The target is a YbbR-like protein from Desulfobacterales.

Target sequence: MLQGNLQKFADIRPKRIILRGSPGQTIKAQVEITPRIKYPFKIISAMATQRKYIKFSIADAKKSNSGSYVLTVENLKKEIGRYNDVIYLKTDSKLRPAIPIYVIGNILSIPSNREK

Starting nanobody, numbered sequentially along the chain: QVQLVESGGGLVQAGGSLRLSCAASGRTDNTKAMGWFRQAQGKEREFVATIRLSSGRTYYTNSVKGRFTISRDDATNTVYLQMNSLKPEDTAIYYCAALEGELVVPVVKPNYYDYWGQGTQVTVSS

Structure prediction before any mutation:
């Protein structure tokens, strides 16, 4: 279960990345990861499992007291369809060496008016 | 899976130069950093230099700054360590290492790295 054990080690907001839009649009989303004070750790690197339909970046949020990180994910799928991916954040923690961030892509042929 | 093969080690007099090479093969498209570490006899493996492959940004341990230069050849998946003004204290087995994934922090610790070469001996005589 993603939420239970991860909440002890980090505050992750939102809990997953949803990339929703139409082909040709720039579709981006962000998640902020904040280590809990009780279990400090650094994020060393990040890698997506599938890598087909996303690109991403991750950076220290440069907050003096939080040690938080911002993961930004962008859709690369050019056609209608759905996909899933997982971005694993590698940490220097022996207790939680990897943190999964789930990505859901939903690329739809939506008319010019908004449906959802 | 990535394989790393070091070469270029040897015996050199103090003040001399050596160039180490590290050839990477296999599935290298996920590799985003490569670096050099060294281990003197009886000591723990320590950071020497690293390069971020996307940006070319480099980091060096203080004792080698100004003397060592890490560089890369994108066409051959090879990373180099040019070592100038060598000192007896530089005597060690030098290891190449590679790290997968988008990097967030300076990757200066051995336990951050995913793949390692077999090492090449560098001996600097008085």
């Amino acid at each position: 279960m993603l939420q239970g054990n991860l909440q002890k080690f980090a505050d992750i907001r939102p809990k997953r990345i949803i990339l929703r839009g139409s082909p040709g649009q720039t579709i981006k989303a962000q998640v902020e990861i904040t280590p809990r004070i009780k279990y400090p750790f650094k994020i060393i690197s990040a890698m997506a499992t599938q890598r087909k339909y996303i690109k991403f970046s991750i950076a220290d949020a440069k907050k003096s007291n939080s040690g938080s990180y911002v993961l930004t994910v962008e859709n690369l799928k050019k056609e209608i369809g759905r996909y899933n991916d997982v971005i694993y954040l590698k940490t220097d923690s022996k207790l939680r060496p990897a943190i999964p961030i789930y990505v859901i892509g939903n690329i739809l042929s939506i008319p010019s008016n908004r449906e959802k | 899976q990535v394989q790393l093969v070091e070469s270029g080690g040897g015996l050199v007099q103090a003040g001399g130069s050596l160039r180490l090479s590290c050839a990477a093969s296999g599935r290298t498209d996920n590799t985003k950093a490569m670096g050099w570490f060294r281990q003197a006899q009886g000591k723990e493996r320590e950071f020497v230099a690293t390069i971020r492959l996307s940006s070319g940004r480099t980091y060096y341990t203080n004792s080698v700054k100004g003397r060592f230069t890490i560089s890369r050849d994108d066409a051959t998946n090879t990373v180099y360590l040019q070592m100038n003004s060598l000192k007896p204290e530089d005597t060690a087995i030098y290891y190449c290492a590679a790290l997968e994934g988008e990097l967030v922090v300076p990757v200066v610790k051995p336990n951050y790295y995913d793949y390692w070469g077999q090492g090449t001996q560098v001996t600097v005589s008085s």

All structures and outcomes here are computed predictions, not experimental measurements.

What is the call on L103P in the binder's CDR3: keep, cut or indifferent?

Keep; predicted binding improves, and this design becomes the current lead. Proline, like the leucine before it, only grazes the target's Ile44 and Ser45, and two nearby packing contacts disappear, so the contacts do not explain the gain. Proline may stiffen the loop between the binder's Glu102 and Val104, which form backbone hydrogen bonds with the target's Ala46 and Ile44.

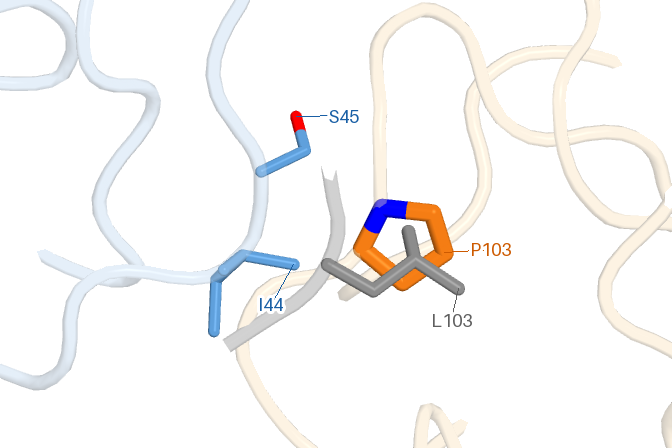
L103P beside the target's Ile44 and Ser45, with the old side chain gray, the new one orange and target residues blue. Each close-up shows one of several predicted models, with close polar atoms joined by dashes; some don't hold up in repeat predictions, and the text doesn't count them.

Does V105P, in CDR3, disrupt the binder's association with the target?

No, predicted association is about the same, and the current lead stays. Valine rests against the target's Ile44, whereas proline finds no lasting contact, and the binder's Val104 loses touch with the target's Ser45. These contacts seem dispensable.

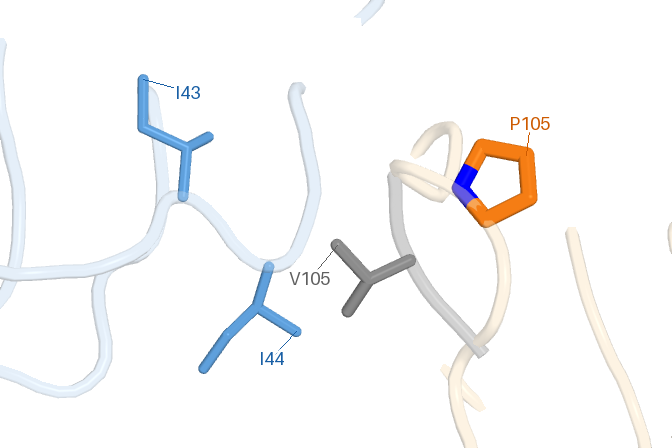
V105P with the target's Ile43 and Ile44.

Does the P103K variant lose affinity for the target?

Yes, predicted affinity falls sharply, so proline stays. Proline lies at the edge of the target's Ile44 and Ser45, but the lysine design cannot be placed reliably. A flexible, charged residue may unsettle this stretch of CDR3.

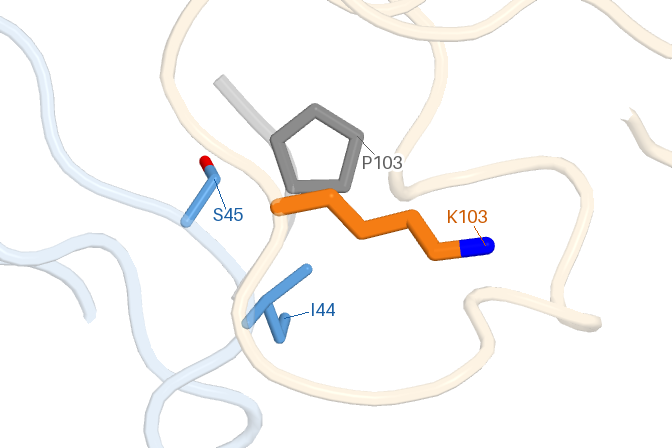
P103K near the target's Ile44 and Ser45.

Is predicted binding increased, decreased or unchanged by R52N, in CDR2?

Increased, and this design becomes the current lead. Neither arginine nor asparagine makes steady contact with the target, so any benefit is presumably indirect, perhaps through loop shape or the removal of a positive charge.

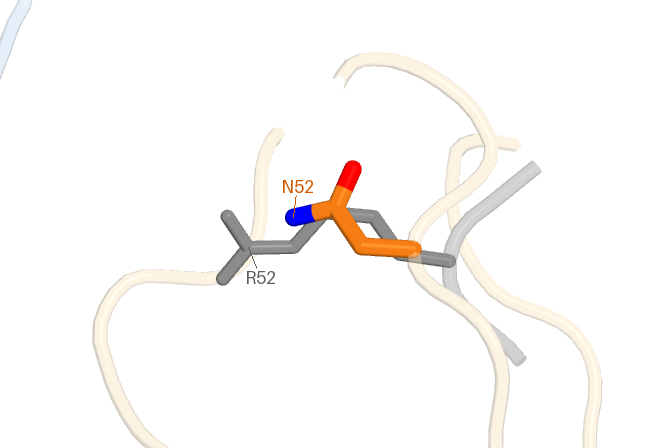
R52N, with no target residue near enough to draw.

How would you characterise the effect of Y112F, in CDR3, on binding?

Unfavourable: predicted binding suffers, and tyrosine stays. Phenylalanine lacks the hydroxyl but keeps the packing on the target's Ile44 and the backbone hydrogen bond to Lys90, and adds contact with Asp92. Elsewhere, the binder's Val104 gains the target's Ala59, but Leu99 and Val104 leave the target's Ser45, and Val105 leaves its Ile44. In this version of the loop, that rearrangement may cost more than it returns.

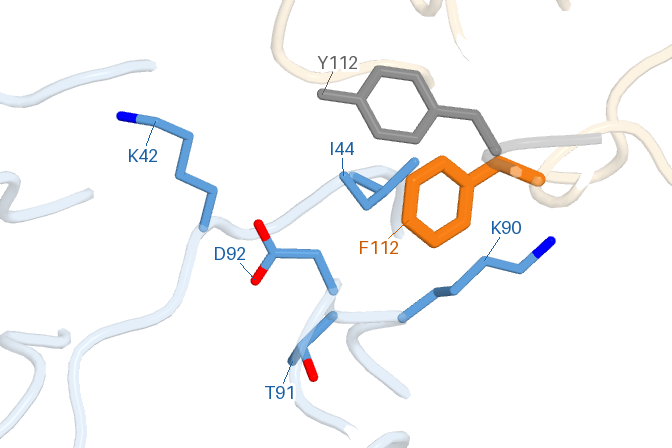
Y112F among the target's Lys42, Ile44, Lys90, Thr91 and Asp92.

What is the call on D29L, N30S, V104I and Y112F together?

Cut; predicted binding is far worse. In CDR1, Leu29 only brushes the target's Arg51, as aspartate does, while the short Ser30 gives up asparagine's hydrogen bond to Arg51 and its packing on Met47. In CDR3, Ile104 keeps most of valine's contacts but loses the target's Tyr69, and Phe112 again reaches Asp92. Y112F is harmful alone, but the larger loss here cannot be assigned to one substitution.

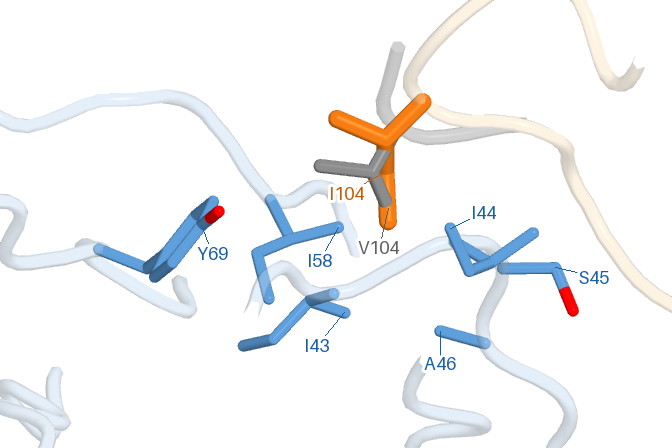
V104I among the target's Ile43, Ile44, Ser45, Ala46, Ile58 and Tyr69.

Does E102R, in CDR3, disrupt association with the target?

Yes, predicted association is severely disrupted, and glutamate stays. In the current lead, Glu102 pairs its backbone with the target's Ala46 and lays its side chain against Phe56. Arginine keeps the backbone bond but loses the ring contact. Its different shape, its reversed charge or both could be responsible.

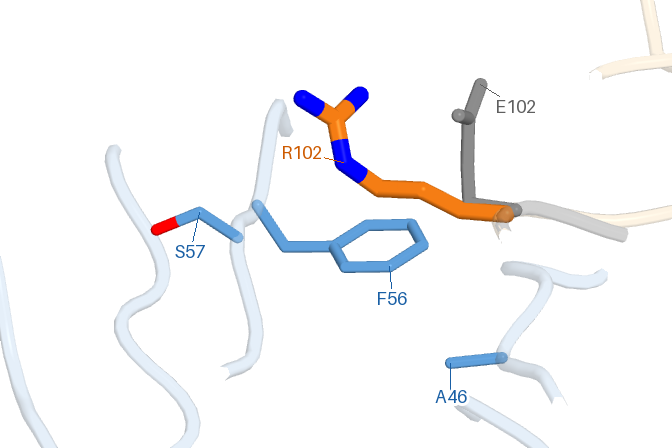
E102R with the target's Ala46, Phe56 and Ser57.

Does the V105P variant lose affinity now that the binder carries Asn52?

No, predicted affinity is preserved, and the current lead is unchanged. Position 105 again gives up the target's Ile44, and the binder's Val104 again leaves Ser45. This time the binder's Leu99 picks up Ile44, which may offset the loss.

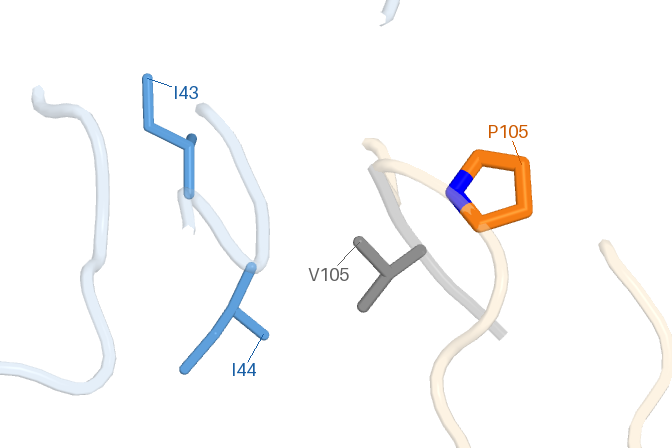
V105P beside the target's Ile43 and Ile44.

Is predicted binding increased, decreased or unchanged by V105P, K109R, Y112F and Y113F together, all in CDR3?

Increased, and all four enter the current lead. Pro105 trades valine's contact with the target's Ile44 for one with Ala59. Arg109, where lysine had no steady partner, lies against the target's Lys42 despite their like charges. Phe112 packs on both Lys42 and Ile44 but loses its backbone hydrogen bond to Lys90, which now bonds to the binder's Glu100. Position 113 makes no lasting contact with either side chain. The binder's Val104 also shifts its packing from the target's Ile44 and Ser45 to Ala59.

V105P alone is neutral and Y112F alone is harmful, so the gain may come from the other two substitutions or from the loop settling differently as a whole.

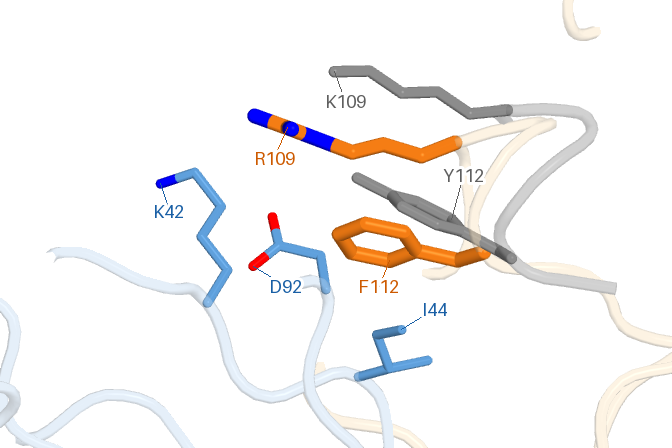
Y112F and K109R with the target's Lys42, Ile44 and Asp92.

How would you characterise the effect of N30Y, in CDR1?

Neutral: predicted binding is essentially unaltered, and asparagine stays. Asparagine packs on the target's Met47 and hydrogen-bonds to Arg51, while tyrosine packs on both. The broad ring may make up for the missing bond.

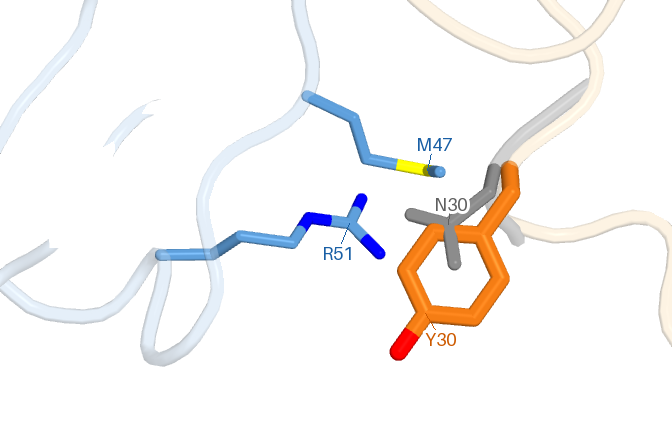
N30Y with the target's Met47 and Arg51.

What is the call on V104I by itself?

Cut; predicted binding worsens greatly. Isoleucine touches the same target residues as valine, namely Ile43, Ile58, Ala59 and Tyr69, and keeps the backbone bond to Ile44. However, the binder's Pro105 loses the target's Ala59, and the binder's Lys32 comes close to the like-charged Arg51 of the target. This largely hydrophobic pocket may be so snug that one extra carbon shifts the binder.

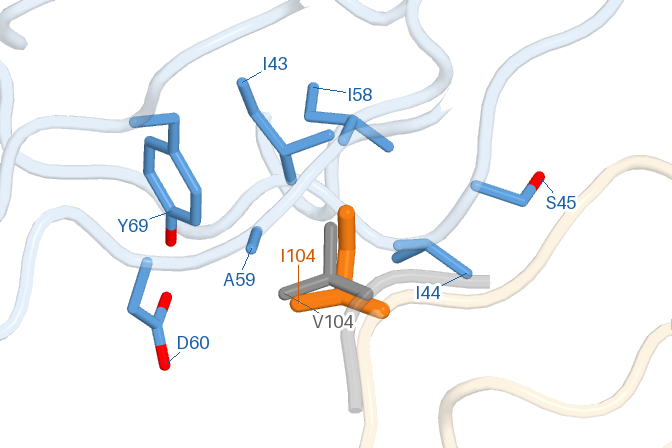
V104I among the target's Ile43, Ile44, Ser45, Ile58, Ala59, Asp60 and Tyr69.

Does E102D disrupt association with the target?

Yes, predicted association is much weaker, so glutamate stays. Aspartate keeps the charge and the backbone bond to the target's Ala46 but, one carbon shorter, no longer packs on Phe56. The current lead's salt bridge from Asp29 to the target's Arg51 also goes, as does Pro105's contact with the target's Ala59. Since arginine and aspartate both lose Phe56, fit against that ring probably matters, and negative charge alone is not enough.

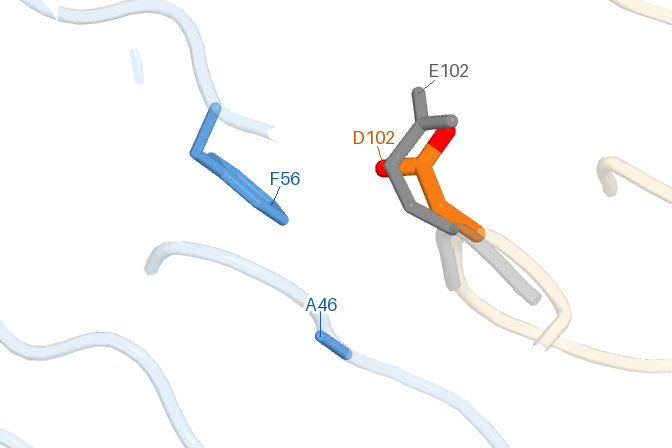
E102D with the target's Ala46 and Phe56.

Does the variant combining L99I, G101Y, V104I and F112L, all in CDR3, lose affinity?

Yes, predicted affinity drops steeply, and the design is set aside. No dependable binding arrangement emerges, so the new contacts are unknown. In the current lead, Leu99 and Gly101 skim the target strand around Ser45, Val104 fills the pocket, and Phe112 covers the target's Lys42 and Ile44. V104I is very costly alone, and a bulky ring in place of glycine could add crowding.

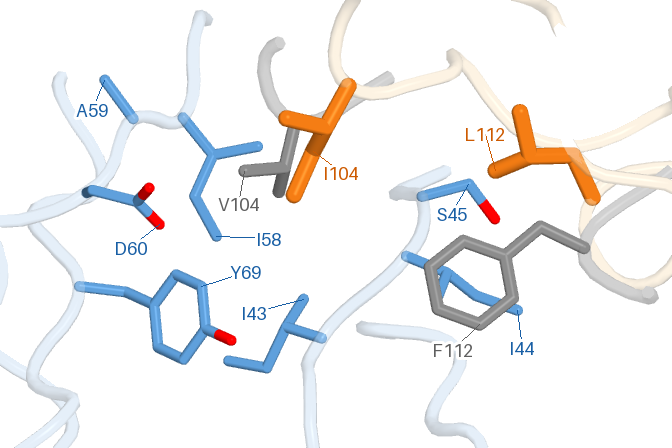
V104I and F112L, with the target's Ile43, Ile44, Ser45, Ile58, Ala59, Asp60 and Tyr69.

Is predicted binding increased, decreased or unchanged by F112L alone?

Decreased, so phenylalanine stays. Leucine still packs on the target's Ile44 but loses Lys42. The binder's Val104 regains packing on Ile44, and its Arg109 no longer holds its charge close to Lys42, yet neither change rescues the design. A flat ring probably spans the two target side chains better than leucine can.

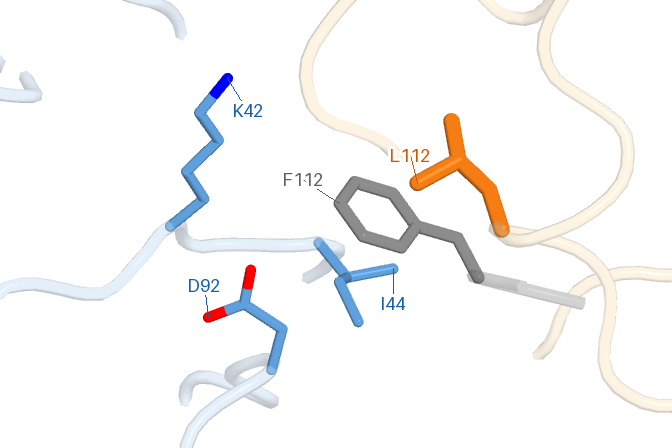
F112L with the target's Lys42, Ile44 and Asp92.

How would you characterise the effect of D29Q, in CDR1?

Neutral: predicted binding hardly moves, and aspartate stays. Its salt bridge to the target's Arg51 gives way to a glancing contact from the uncharged glutamine. The bridge seems to contribute little, as is common for charge pairs exposed to water.

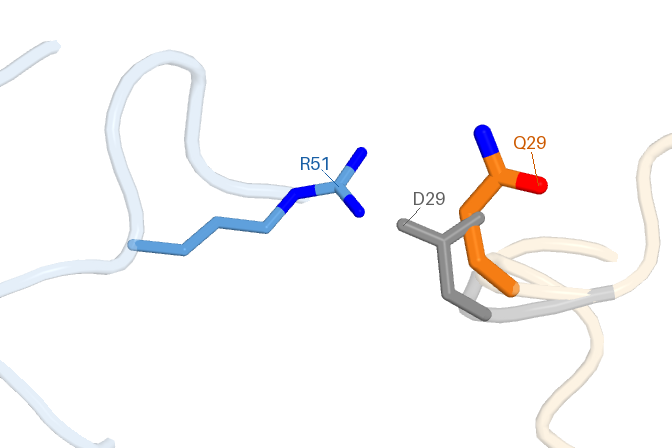
D29Q beside the target's Arg51.

What is the call on N30P in CDR1 together with G101K, F112Y and D114M in CDR3?

Cut; predicted binding is far worse, and the design has no reliable placement on the target. Pro30 cannot supply asparagine's side-chain hydrogen bond to the target's Arg51, and Met114 cannot form aspartate's salt bridge to Lys90. Lys101 puts bulk and charge where glycine skims the target's Ser45, Ala46 and Met47, while Tyr112 restores a hydroxyl to the ring lying on Lys42 and Ile44. Their separate effects cannot be untangled.

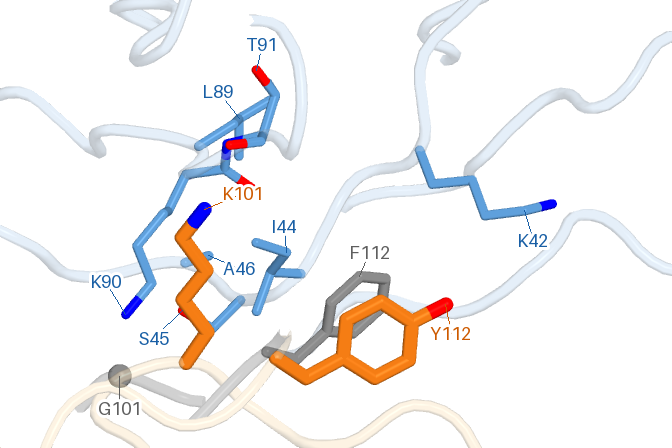
F112Y and G101K laid onto the current lead's pose, with the target's Lys42, Ile44, Ser45, Ala46, Leu89, Lys90 and Thr91.

Which design is best overall?

It is the one carrying R52N, L103P, V105P, K109R, Y112F and Y113F. It is predicted to bind far better than the starting nanobody, and its interface is modelled with confidence.

Its sequence: QVQLVESGGGLVQAGGSLRLSCAASGRTDNTKAMGWFRQAQGKEREFVATINLSSGRTYYTNSVKGRFTISRDDATNTVYLQMNSLKPEDTAIYYCAALEGEPVPPVVRPNFFDYWGQGTQVTVSS

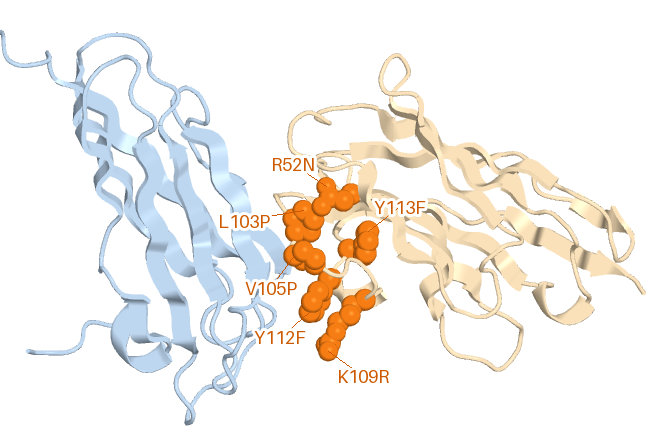
The whole final complex, with the target pale blue, the binder pale orange and side chains that differ from the start as orange spheres.

What does this target want from a binder?

The predictions favor a CDR3 that runs along the target strand from Ile44 to Ala46, held by backbone hydrogen bonds from the binder's Glu102 and Val104. Position 102 does best with glutamate, which lies against the target's Phe56. Position 104 does best with valine, in the pocket formed by the target's Ile43, Ile58, Ala59 and Tyr69. Between them, proline is preferred, and in CDR2 asparagine beats arginine at 52 without steady target contact.

An aromatic ring at 112 suits the target's Lys42 and Ile44, though phenylalanine is favored only in the company of Pro105, Arg109 and Phe113. The binder's Glu100 and Asp114 engage the target's Lys90, but neither is tested alone. CDR1 is more forgiving around the target's Met47 and Arg51, accepting glutamine at 29 or tyrosine at 30.

The predictions argue against aspartate or arginine at 102, lysine at 103, isoleucine at 104 and leucine at 112. In the middle of CDR3, even one carbon more or less can be costly.